Student: The target is alginate biosynthesis protein AlgA, from bacteria: MDQNIEHKIYTRPWGTYQTLKISKTCQVKWIEVNPQSKLSLQKHKKRSEHWVIVKGHPLIIVDKMKKKFSENEHVFIPKEGVHRIENDTDQKVIIVEVQIGSYLGEDDIIRLEDVYGRS

The starting minibinder is: GEAEKLAERLEKELEKFLPKGMEVDVEPEEEFDEERGREIVEIKVYASYKGRELVAILETPKEKLVEFAREWLENDGAKAKELVELMAEVLQ

Predicted structure:
């Protein structure tokens, strides 16, 4: 089964994520992004995502949109939408992410990374 | 190995859809996902186009590799075509 374990905190160089609730068609995550950090650009085909900004001022990309968001705002990421969250501030960013779709496995994700920027 | 054969087949499929001047190289990596306690395969698609480079990373549990291969190669390579189009758009 290609699913996250509920309540387990997964650590990454950019921060952490924790699944709060998961079912066949919905997953709710608490995601913390460290200061001066960003995630890879991602695309997924079988799910959409809704992000609510709980803390901080992230820079968010969804397809052609790139803008800063504030606390209590929300963002919709459609299926096939290319997206990223960046924290270029000195404060932690926290979002709640609600994934909805027919398949929520990690193998539906395509990550895009800059070859030159990695060492 | 099965991952290497998949990577070679995927590379050939992607090559069918490349615009002029774009190149791809597909490399498999088998890894152990310690947090989930299982083996995974990462398929890294390195692309260069118009003087820029990126890598697209695809992931699947090792036990689902055959299913993954079928999905990526079926329907006249529709997923491969979509990936090429995505990478080209990001690189231009």
């Amino acid at each position: 089964m290609d699913q996250n374990i509920e309540h387990k905190i997964y650590t990454r160089p950019w921060g952490t994520y924790q699944t709060l609730k998961i079912s066949k068609t919905c997953q709710v995550k608490w995601i913390e992004v460290n200061p001066q950090s960003k995630l890879s650009l991602q695309k997924h085909k079988k799910r959409s995502e809704h992000w609510v900004i709980v803390k901080g001022h992230p820079l968010i990309i969804v397809d052609k949109m790139k803008k800063k968001f504030s606390e209590n705002e929300h963002v919709f990421i459609p299926k096939e939408g290319v997206h990223r969250i960046e924290n270029d501030t000195d404060q932690k960013v926290i979002i709640v992410e609600v994934q909805i779709g027919s398949y929520l496995g990690e193998d539906d994700i395509i990550r895009l990374e800059d070859v030159y920027g990695r060492s | 190995g099965e991952a290497e054969k998949l990577a070679e087949r995927l590379e050939k499929e992607l090559e069918k859809f490349l615009p002029k001047g774009m190149e791809v190289d597909v490399e498999p990596e088998e890894e152990f996902d310690e947090e989930r306690g299982r083996e995974i395969v990462e398929i890294k698609v390195y692309a260069s186009y118009k003087g820029r480079e990126l890598v697209a990373i695809l992931e699947t549990p090792k036990e689902k590799l055959v299913e993954f291969a079928r999905e990526w190669l079926e329907n006249d390579g529709a997923k491969a075509k979509e990936l090429v189009e995505l990478m080209a758009e990001v690189l231009q």

All structures and outcomes here are computed predictions, not measurements.

Is Glu42Asn/Leu58Phe/Glu59Asp/Leu83Phe likely to strengthen binding?

Tutor: No, it probably weakens it greatly, and no reliable complex emerges. Binder Leu58 and Leu83 both rest on target Ile110, so two rigid rings may crowd that spot. Our template, the best design so far, remains the starting sequence.

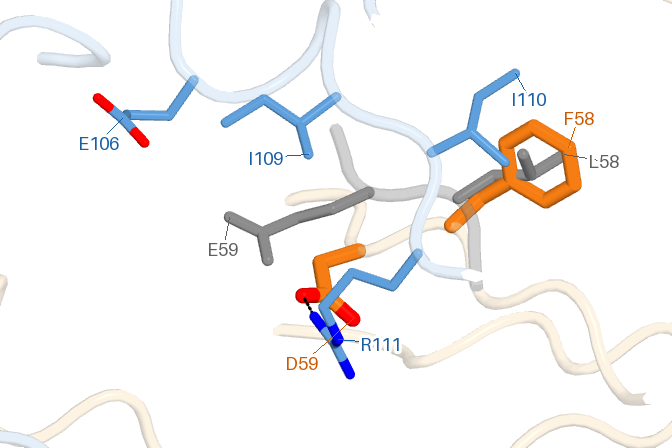
Glu59Asp and Leu58Phe near target Glu106, Ile110 and Arg111, with old side chains gray, new ones orange and target residues blue. These views use one predicted model apiece and draw its polar contacts as dashes; a bond that most other predictions lack is treated as absent in the text.

Student: Claim: Glu53Phe/Ala56Tyr/Ile57Asp/Leu86Trp is predicted to bind better than the template. Agree or disagree?

Tutor: Disagree; predicted binding is far worse, with no dependable placement. Binder Ile57 lies in a strand whose backbone hydrogen-bonds to target Arg111. Aspartate is a poor strand former and could repel target Glu113, while the three added rings may not fit.

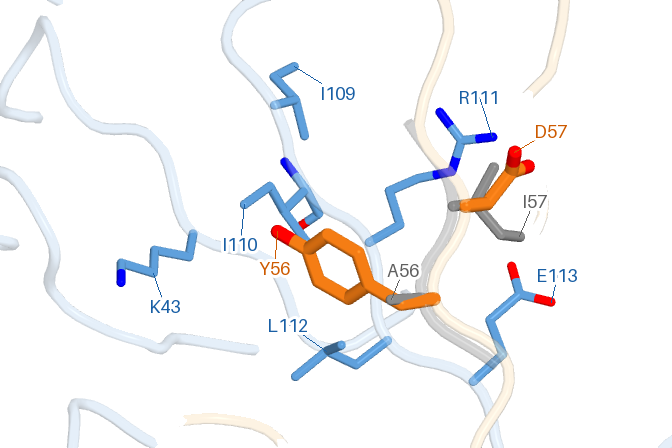
Ile57Asp and Ala56Tyr, overlaid on the template's pose, near target Ile110, Arg111, Leu112 and Glu113.

Student: Briefly: Arg38Glu/Tyr46Ser/Pro61Gly/Glu82Gln and predicted binding?

Tutor: Impairs it severely, leaving the pose uncertain. In the template, binder Arg38 and Glu82 form salt bridges with target Asp2 and Lys45, and binder Pro61 also touches that aspartate. Removing both charge pairs may contribute.

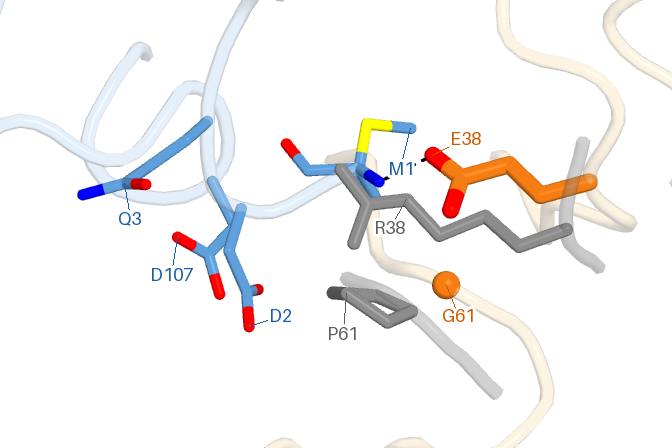
Arg38Glu and Pro61Gly near target Met1, Asp2 and Gln3.

Student: Evaluate the effect of Arg38Tyr/Glu53Arg/Leu58Met/Val90Ile on affinity.

Tutor: Predicted affinity increases greatly, making this the template. Binder Arg53, in the third strand, adds hydrogen bonds to target Val115's backbone and Ser119. Binder Tyr38 gives up the salt bridge to lie against target Met1, Met58 keeps target Ile110, and Ile90 still only grazes target Leu112. Elsewhere, binder Thr60 and Glu71 engage target Asp107 and Lys46. No single mutation can take the credit.

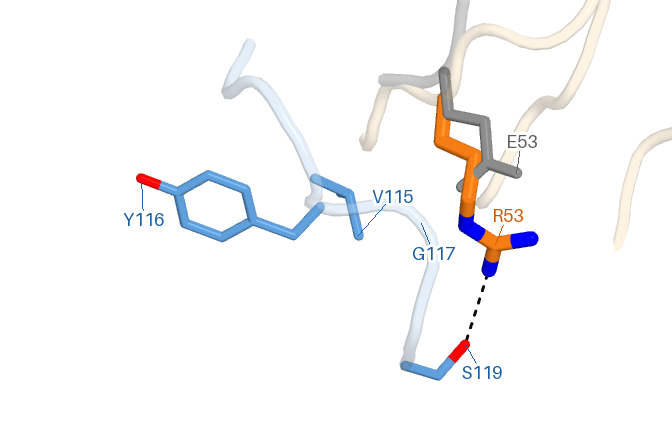
Glu53Arg near target Val115, Tyr116 and Ser119.

Student: Would Glu35Asp/Arg36Lys/Pro61Lys/Glu71Met be likely to strengthen binding?

Tutor: No, it probably weakens it a lot. In the binder's loop, the shorter Asp35 loses a hydrogen bond to target Thr11, and Lys36 drops those to target Gln3, Asn4 and Tyr17, despite pairing with Glu106. Binder Met71 cannot keep the salt bridge to target Lys46. Preserving the loop's charges may not be enough.

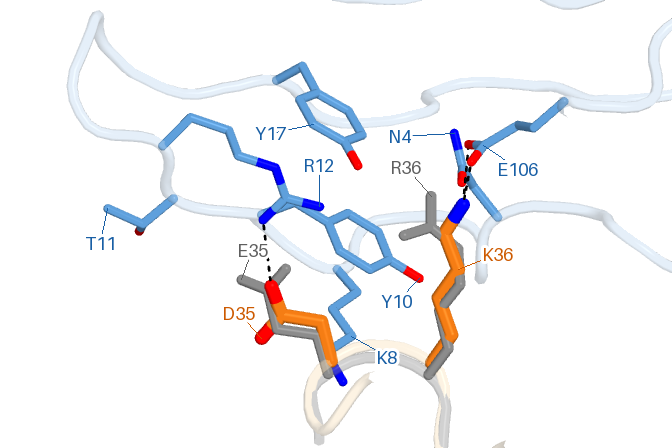
Arg36Lys and Glu35Asp near target Asn4, Thr11, Arg12, Tyr17 and Glu106.

Student: Suppose I claim Arg36Glu/Tyr38Phe/Arg53Leu/Glu63Asp beats the template.

Tutor: I disagree; it is expected to bind much worse. Binder Glu36 loses arginine's hydrogen bonds, its neighbor Glu35 releases target Lys8, Thr11 and Arg12, and binder Phe38 and Asp63 leave target Met1. The grip on the target's N-terminal region seems to unravel.

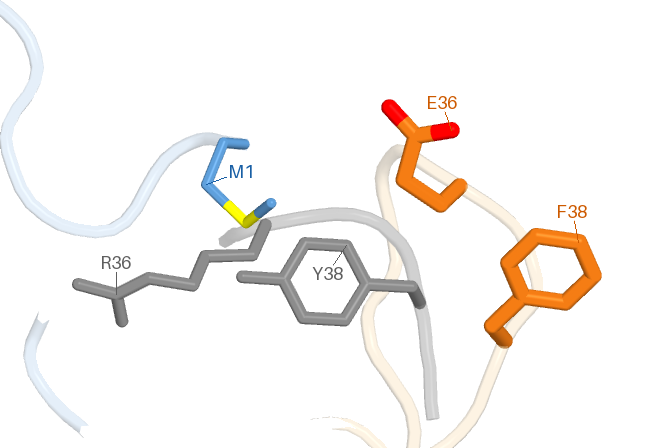
Arg36Glu and Tyr38Phe near target Met1, with the old binder overlaid on the new pose.

Student: In short, Lys64Arg and binding?

Tutor: Improves it, by prediction, so it enters the template. This residue in the binder's second helix keeps its salt bridge to target Asp107 and hydrogen bond to Tyr103, and now also packs against that tyrosine. Arginine's broad, flat tip plausibly suits the ring better than lysine's amine.

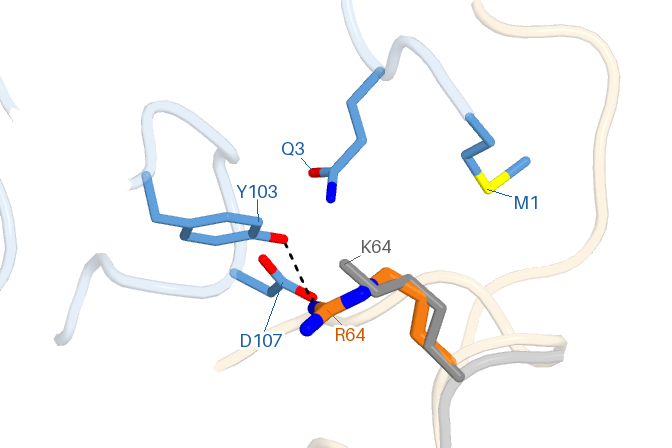
Lys64Arg near target Tyr103 and Asp107.

Student: Assess how Glu35Ser/Glu63Gly/Arg64Ser/Phe68Asp affects affinity.

Tutor: Computed affinity falls sharply. Binder Ser35 retains only target Tyr10, Gly63 leaves target Met1, and Ser64 misses target Tyr103 and Asp107. Binder Asp68 also puts negative charge beside that aspartate, probably adding repulsion.

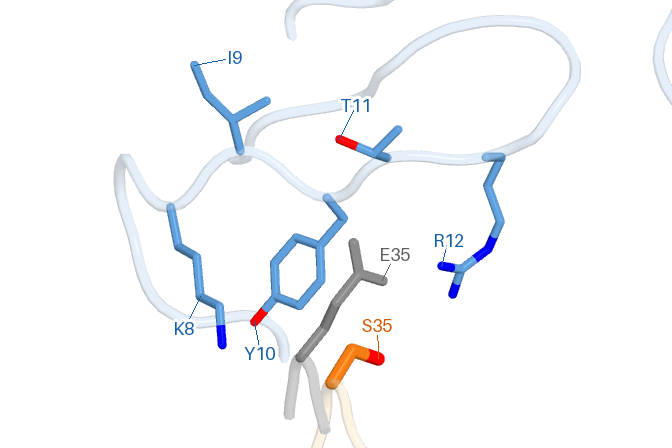
Glu35Ser near target Lys8, Tyr10, Thr11 and Arg12.

Student: Is Val55Ala/Pro61Ile/Glu63Gln/Phe68Thr likely to help?

Tutor: No, it probably hurts badly; the complex cannot be placed with confidence. Binder Val55 pairs with target Glu113, and alanine favors strands less. Binder Pro61 and Phe68 both cover target Asp107, so that fit may suffer too.

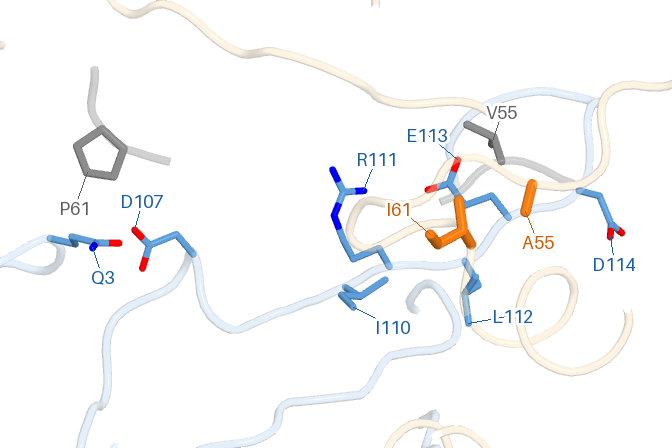
Val55Ala and Pro61Ile, overlaid on the template's pose, near target Gln3, Asp107 and Glu113.

Student: Claim: Phe68Ile is expected to make a better binder. Agree?

Tutor: Disagree; it is predicted to bind worse. In the binder's second helix, phenylalanine lies against target Asp107, which isoleucine hardly reaches. Binder Tyr38 also loses target Gln3. The ring's size and shape seem to matter beyond being hydrophobic.

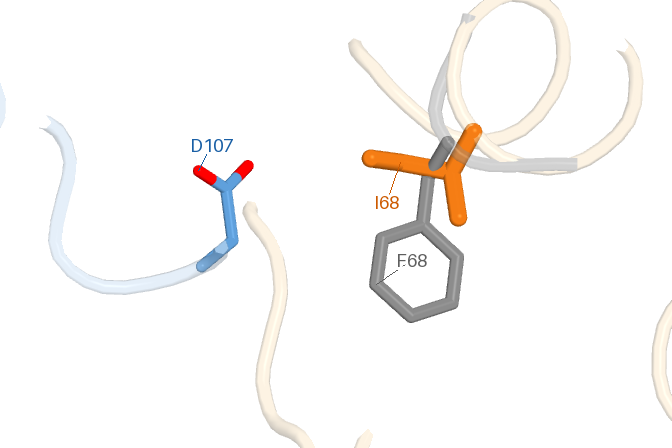
Phe68Ile near target Asp107.

Student: Briefly, what about Tyr38Phe/Phe68Ile/Glu82Phe/Leu86Glu?

Tutor: It strongly impairs modelled binding, and no convincing pose remains. Besides repeating the unfavorable Phe68Ile, it puts charge at binder position 86, where leucine nestles against target Val82 and Leu112. Burying glutamate there is probably costly.

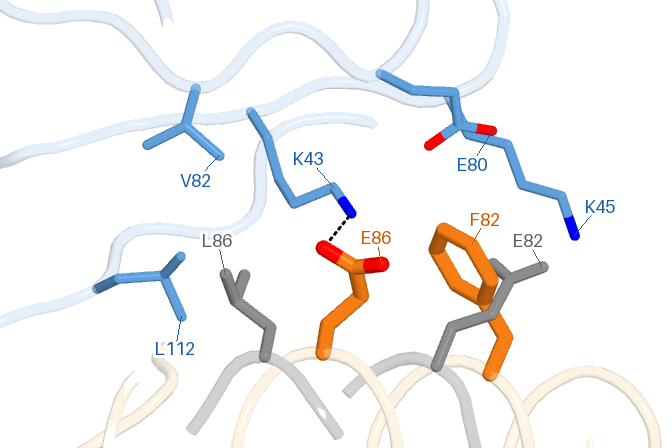
Leu86Glu and Glu82Phe near target Lys45, Glu80, Val82 and Leu112.

Student: Evaluate Tyr46Trp/Arg53Glu/Val55Ala/Arg64Lys for affinity.

Tutor: Expected affinity drops steeply. Binder Trp46 gains contact with target Val115, but Ala55 keeps only its backbone bond to target Glu113. Binder Lys64 trades target Asp107 for Asp2 and stops packing on Tyr103, consistent with arginine's earlier advantage.

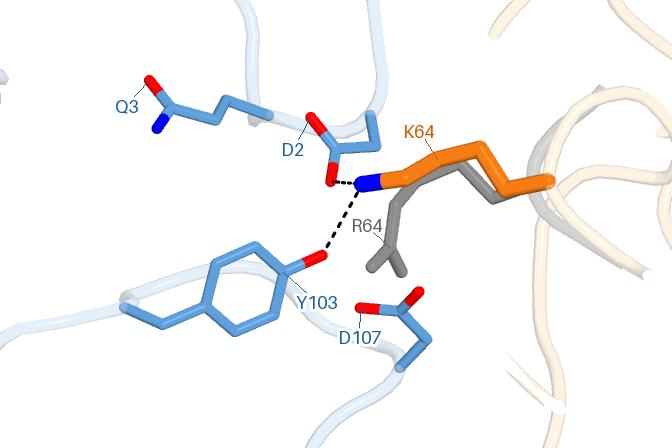
Arg64Lys near target Asp2, Tyr103 and Asp107.

Student: Is Arg36Ser/Val55Glu/Leu86Tyr/Ile90Leu predicted to strengthen binding?

Tutor: No, predicted binding is far weaker, with no trustworthy arrangement. Serine is presumably too short for binder Arg36's hydrogen-bond network, and binder Glu55 would face the like-charged target Glu113.

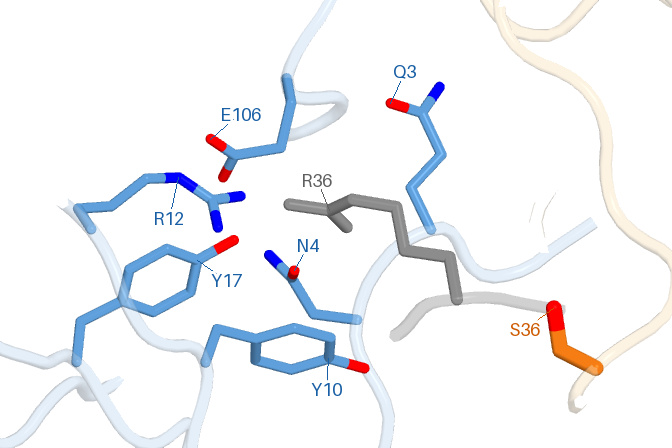
Arg36Ser, overlaid on the template's pose, near target Gln3, Asn4, Tyr10 and Tyr17.

Student: I claim Arg36Lys/Glu42Gln/Glu59Gln/Pro61Ser outdoes the template. Do you agree?

Tutor: No; its predicted binding is much poorer. Binder Lys36 holds only target Asn4, and Ser61 loses proline's contacts with target Met1, Gln3 and Asp107. The two replaced glutamates hardly met the target, making positions 36 and 61 the likelier causes.

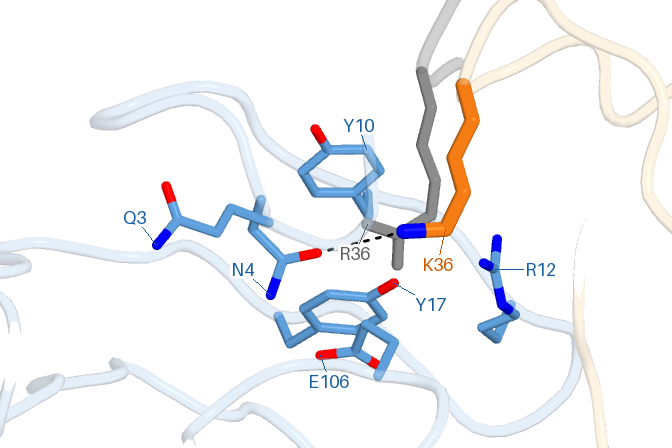
Arg36Lys near target Gln3, Asn4, Tyr10 and Tyr17.

Student: Arg53Lys/Phe68Tyr/Glu71Leu/Leu86Tyr and binding?

Tutor: Impairs it greatly in the prediction. Binder Lys53 adds target Tyr116, Tyr86 adds target Lys43, and Tyr68 keeps target Asp107. However, binder Leu71 forfeits the salt bridge to target Lys46, and Trp72 leaves target Ile110. Those losses may outweigh the gains.

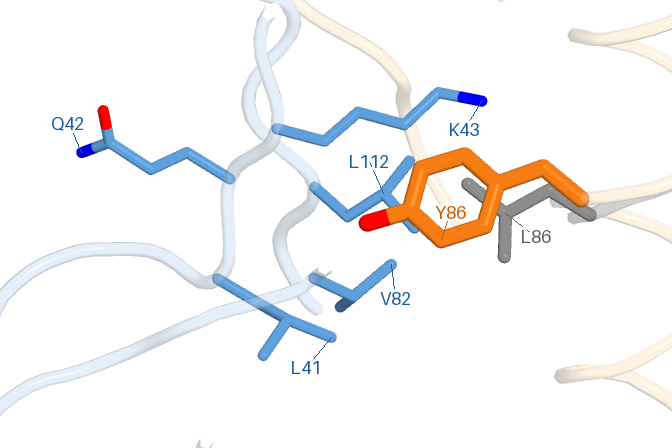
Leu86Tyr near target Lys43, Val82 and Leu112.

Student: Evaluate Arg53Lys alone.

Tutor: No discernible effect on predicted affinity, so the template keeps arginine. Binder Arg53 now just leans on target Val115, and lysine's long side chain does likewise. That suggests the previous design suffers from its other mutations.

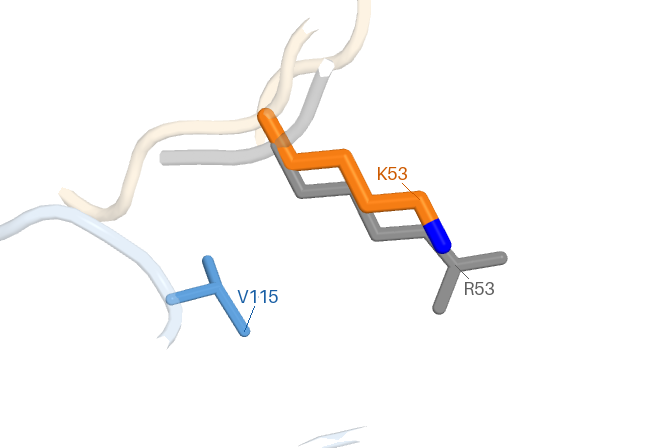
Arg53Lys near target Val115.

Student: Is Arg36Lys/Ala56Val/Arg64Gly/Phe68Asp likely to strengthen binding?

Tutor: No, it probably weakens it drastically, and the docking is unresolved. Binder Arg64 and Phe68 both meet target Asp107. Glycine removes that salt bridge and may loosen the helix, while aspartate brings a like charge.

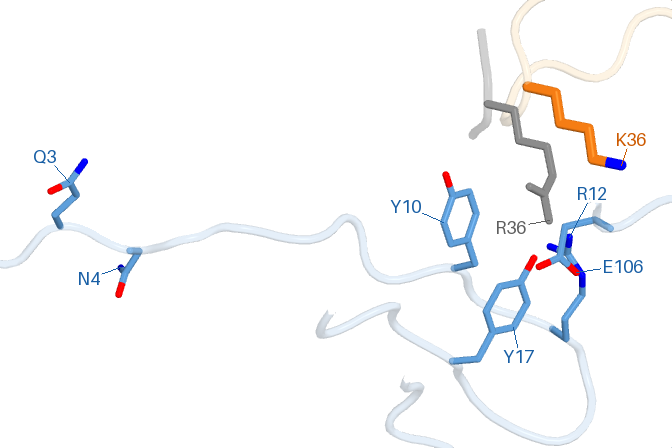
Arg36Lys near target Asn4, Tyr10, Arg12 and Tyr17.

Student: Claim: Leu14Met/Lys79Arg/Ile90Lys/Leu91Met is expected to be a better binder than the template. Your view?

Tutor: Agree, it is predicted to bind better and becomes the template. In the binder's third helix, Arg79 and Lys90 now pack on target Lys45 and Leu41, which their predecessors only brushed, and Leu83 settles on target Ile110. Longer reach may help, but the mutations come together. Neither new methionine steadily touches the target.

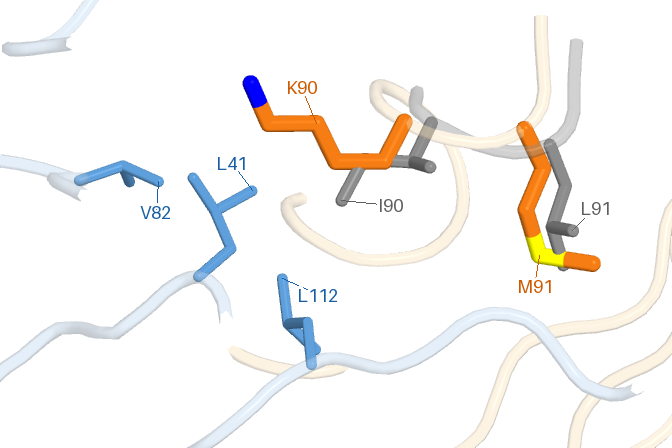
Ile90Lys and Leu91Met near target Leu41, Val82 and Leu112.

Student: Briefly: Tyr38Leu/Tyr46Phe/Leu86Lys/Lys90Arg and binding?

Tutor: Predicted to impair it heavily, with no well-defined complex. Binder Lys86 would bring charge against target Leu112, and the tyrosines touching target Met1 and Val115 are both replaced. Any of these could contribute.

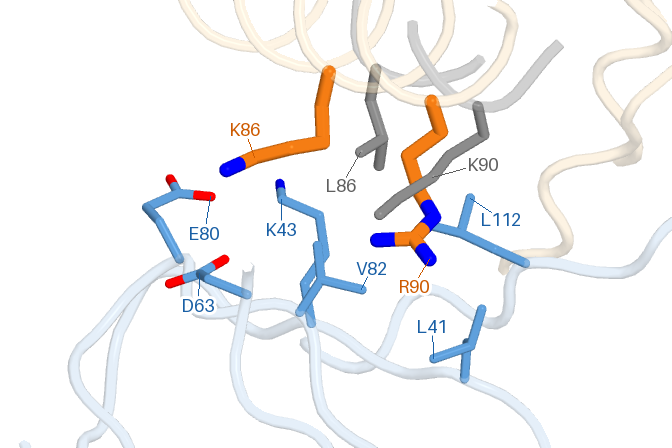
Leu86Lys and Lys90Arg near target Leu41, Lys43 and Leu112.

Student: Which design is best overall?

Tutor: The one carrying Leu14Met/Arg38Tyr/Glu53Arg/Leu58Met/Lys64Arg/Lys79Arg/Val90Lys/Leu91Met, with a confidently modelled interface and far better predicted binding than the start: GEAEKLAERLEKEMEKFLPKGMEVDVEPEEEFDEERGYEIVEIKVYASYKGRRLVAIMETPKERLVEFAREWLENDGARAKELVELMAEKMQ

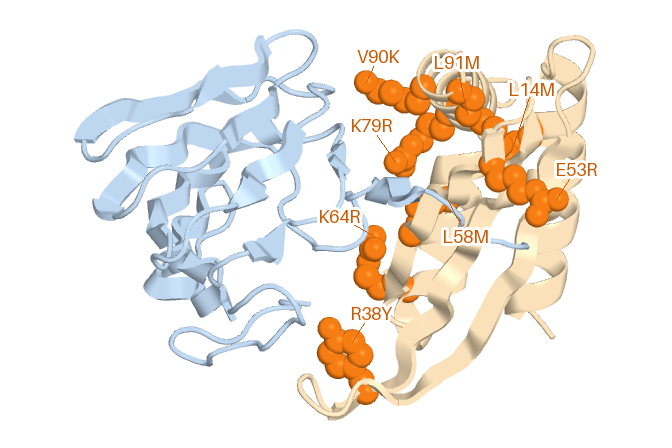
The final complex, with the target pale blue, the binder pale orange and side chains that differ from the start as orange spheres.

Student: What does this target want from a binder?

Tutor: The predictions favor strand-forming Val55 and Ile57 in the binder, paired with target Glu113 and Arg111. Alongside, hydrophobic binder Met58, Trp72 and Leu83 cover target Ile110, and Leu86 covers target Leu112. Binder Glu35 and Arg36 supply long polar side chains for the target's N-terminal region, while Tyr38 and Pro61 meet its Met1. Binder Glu71 and Glu82 complement target Lys46 and Lys45.

The clearest preferences, from single mutations, are binder Arg64 over lysine beside target Tyr103, and Phe68 over isoleucine beside target Asp107. Binder position 53 accepts arginine or lysine. Less certainly, because the mutations come in groups, the predictions argue against shortening binder residues 35 and 36, charging position 86, or placing acids at 55, 57 or 68.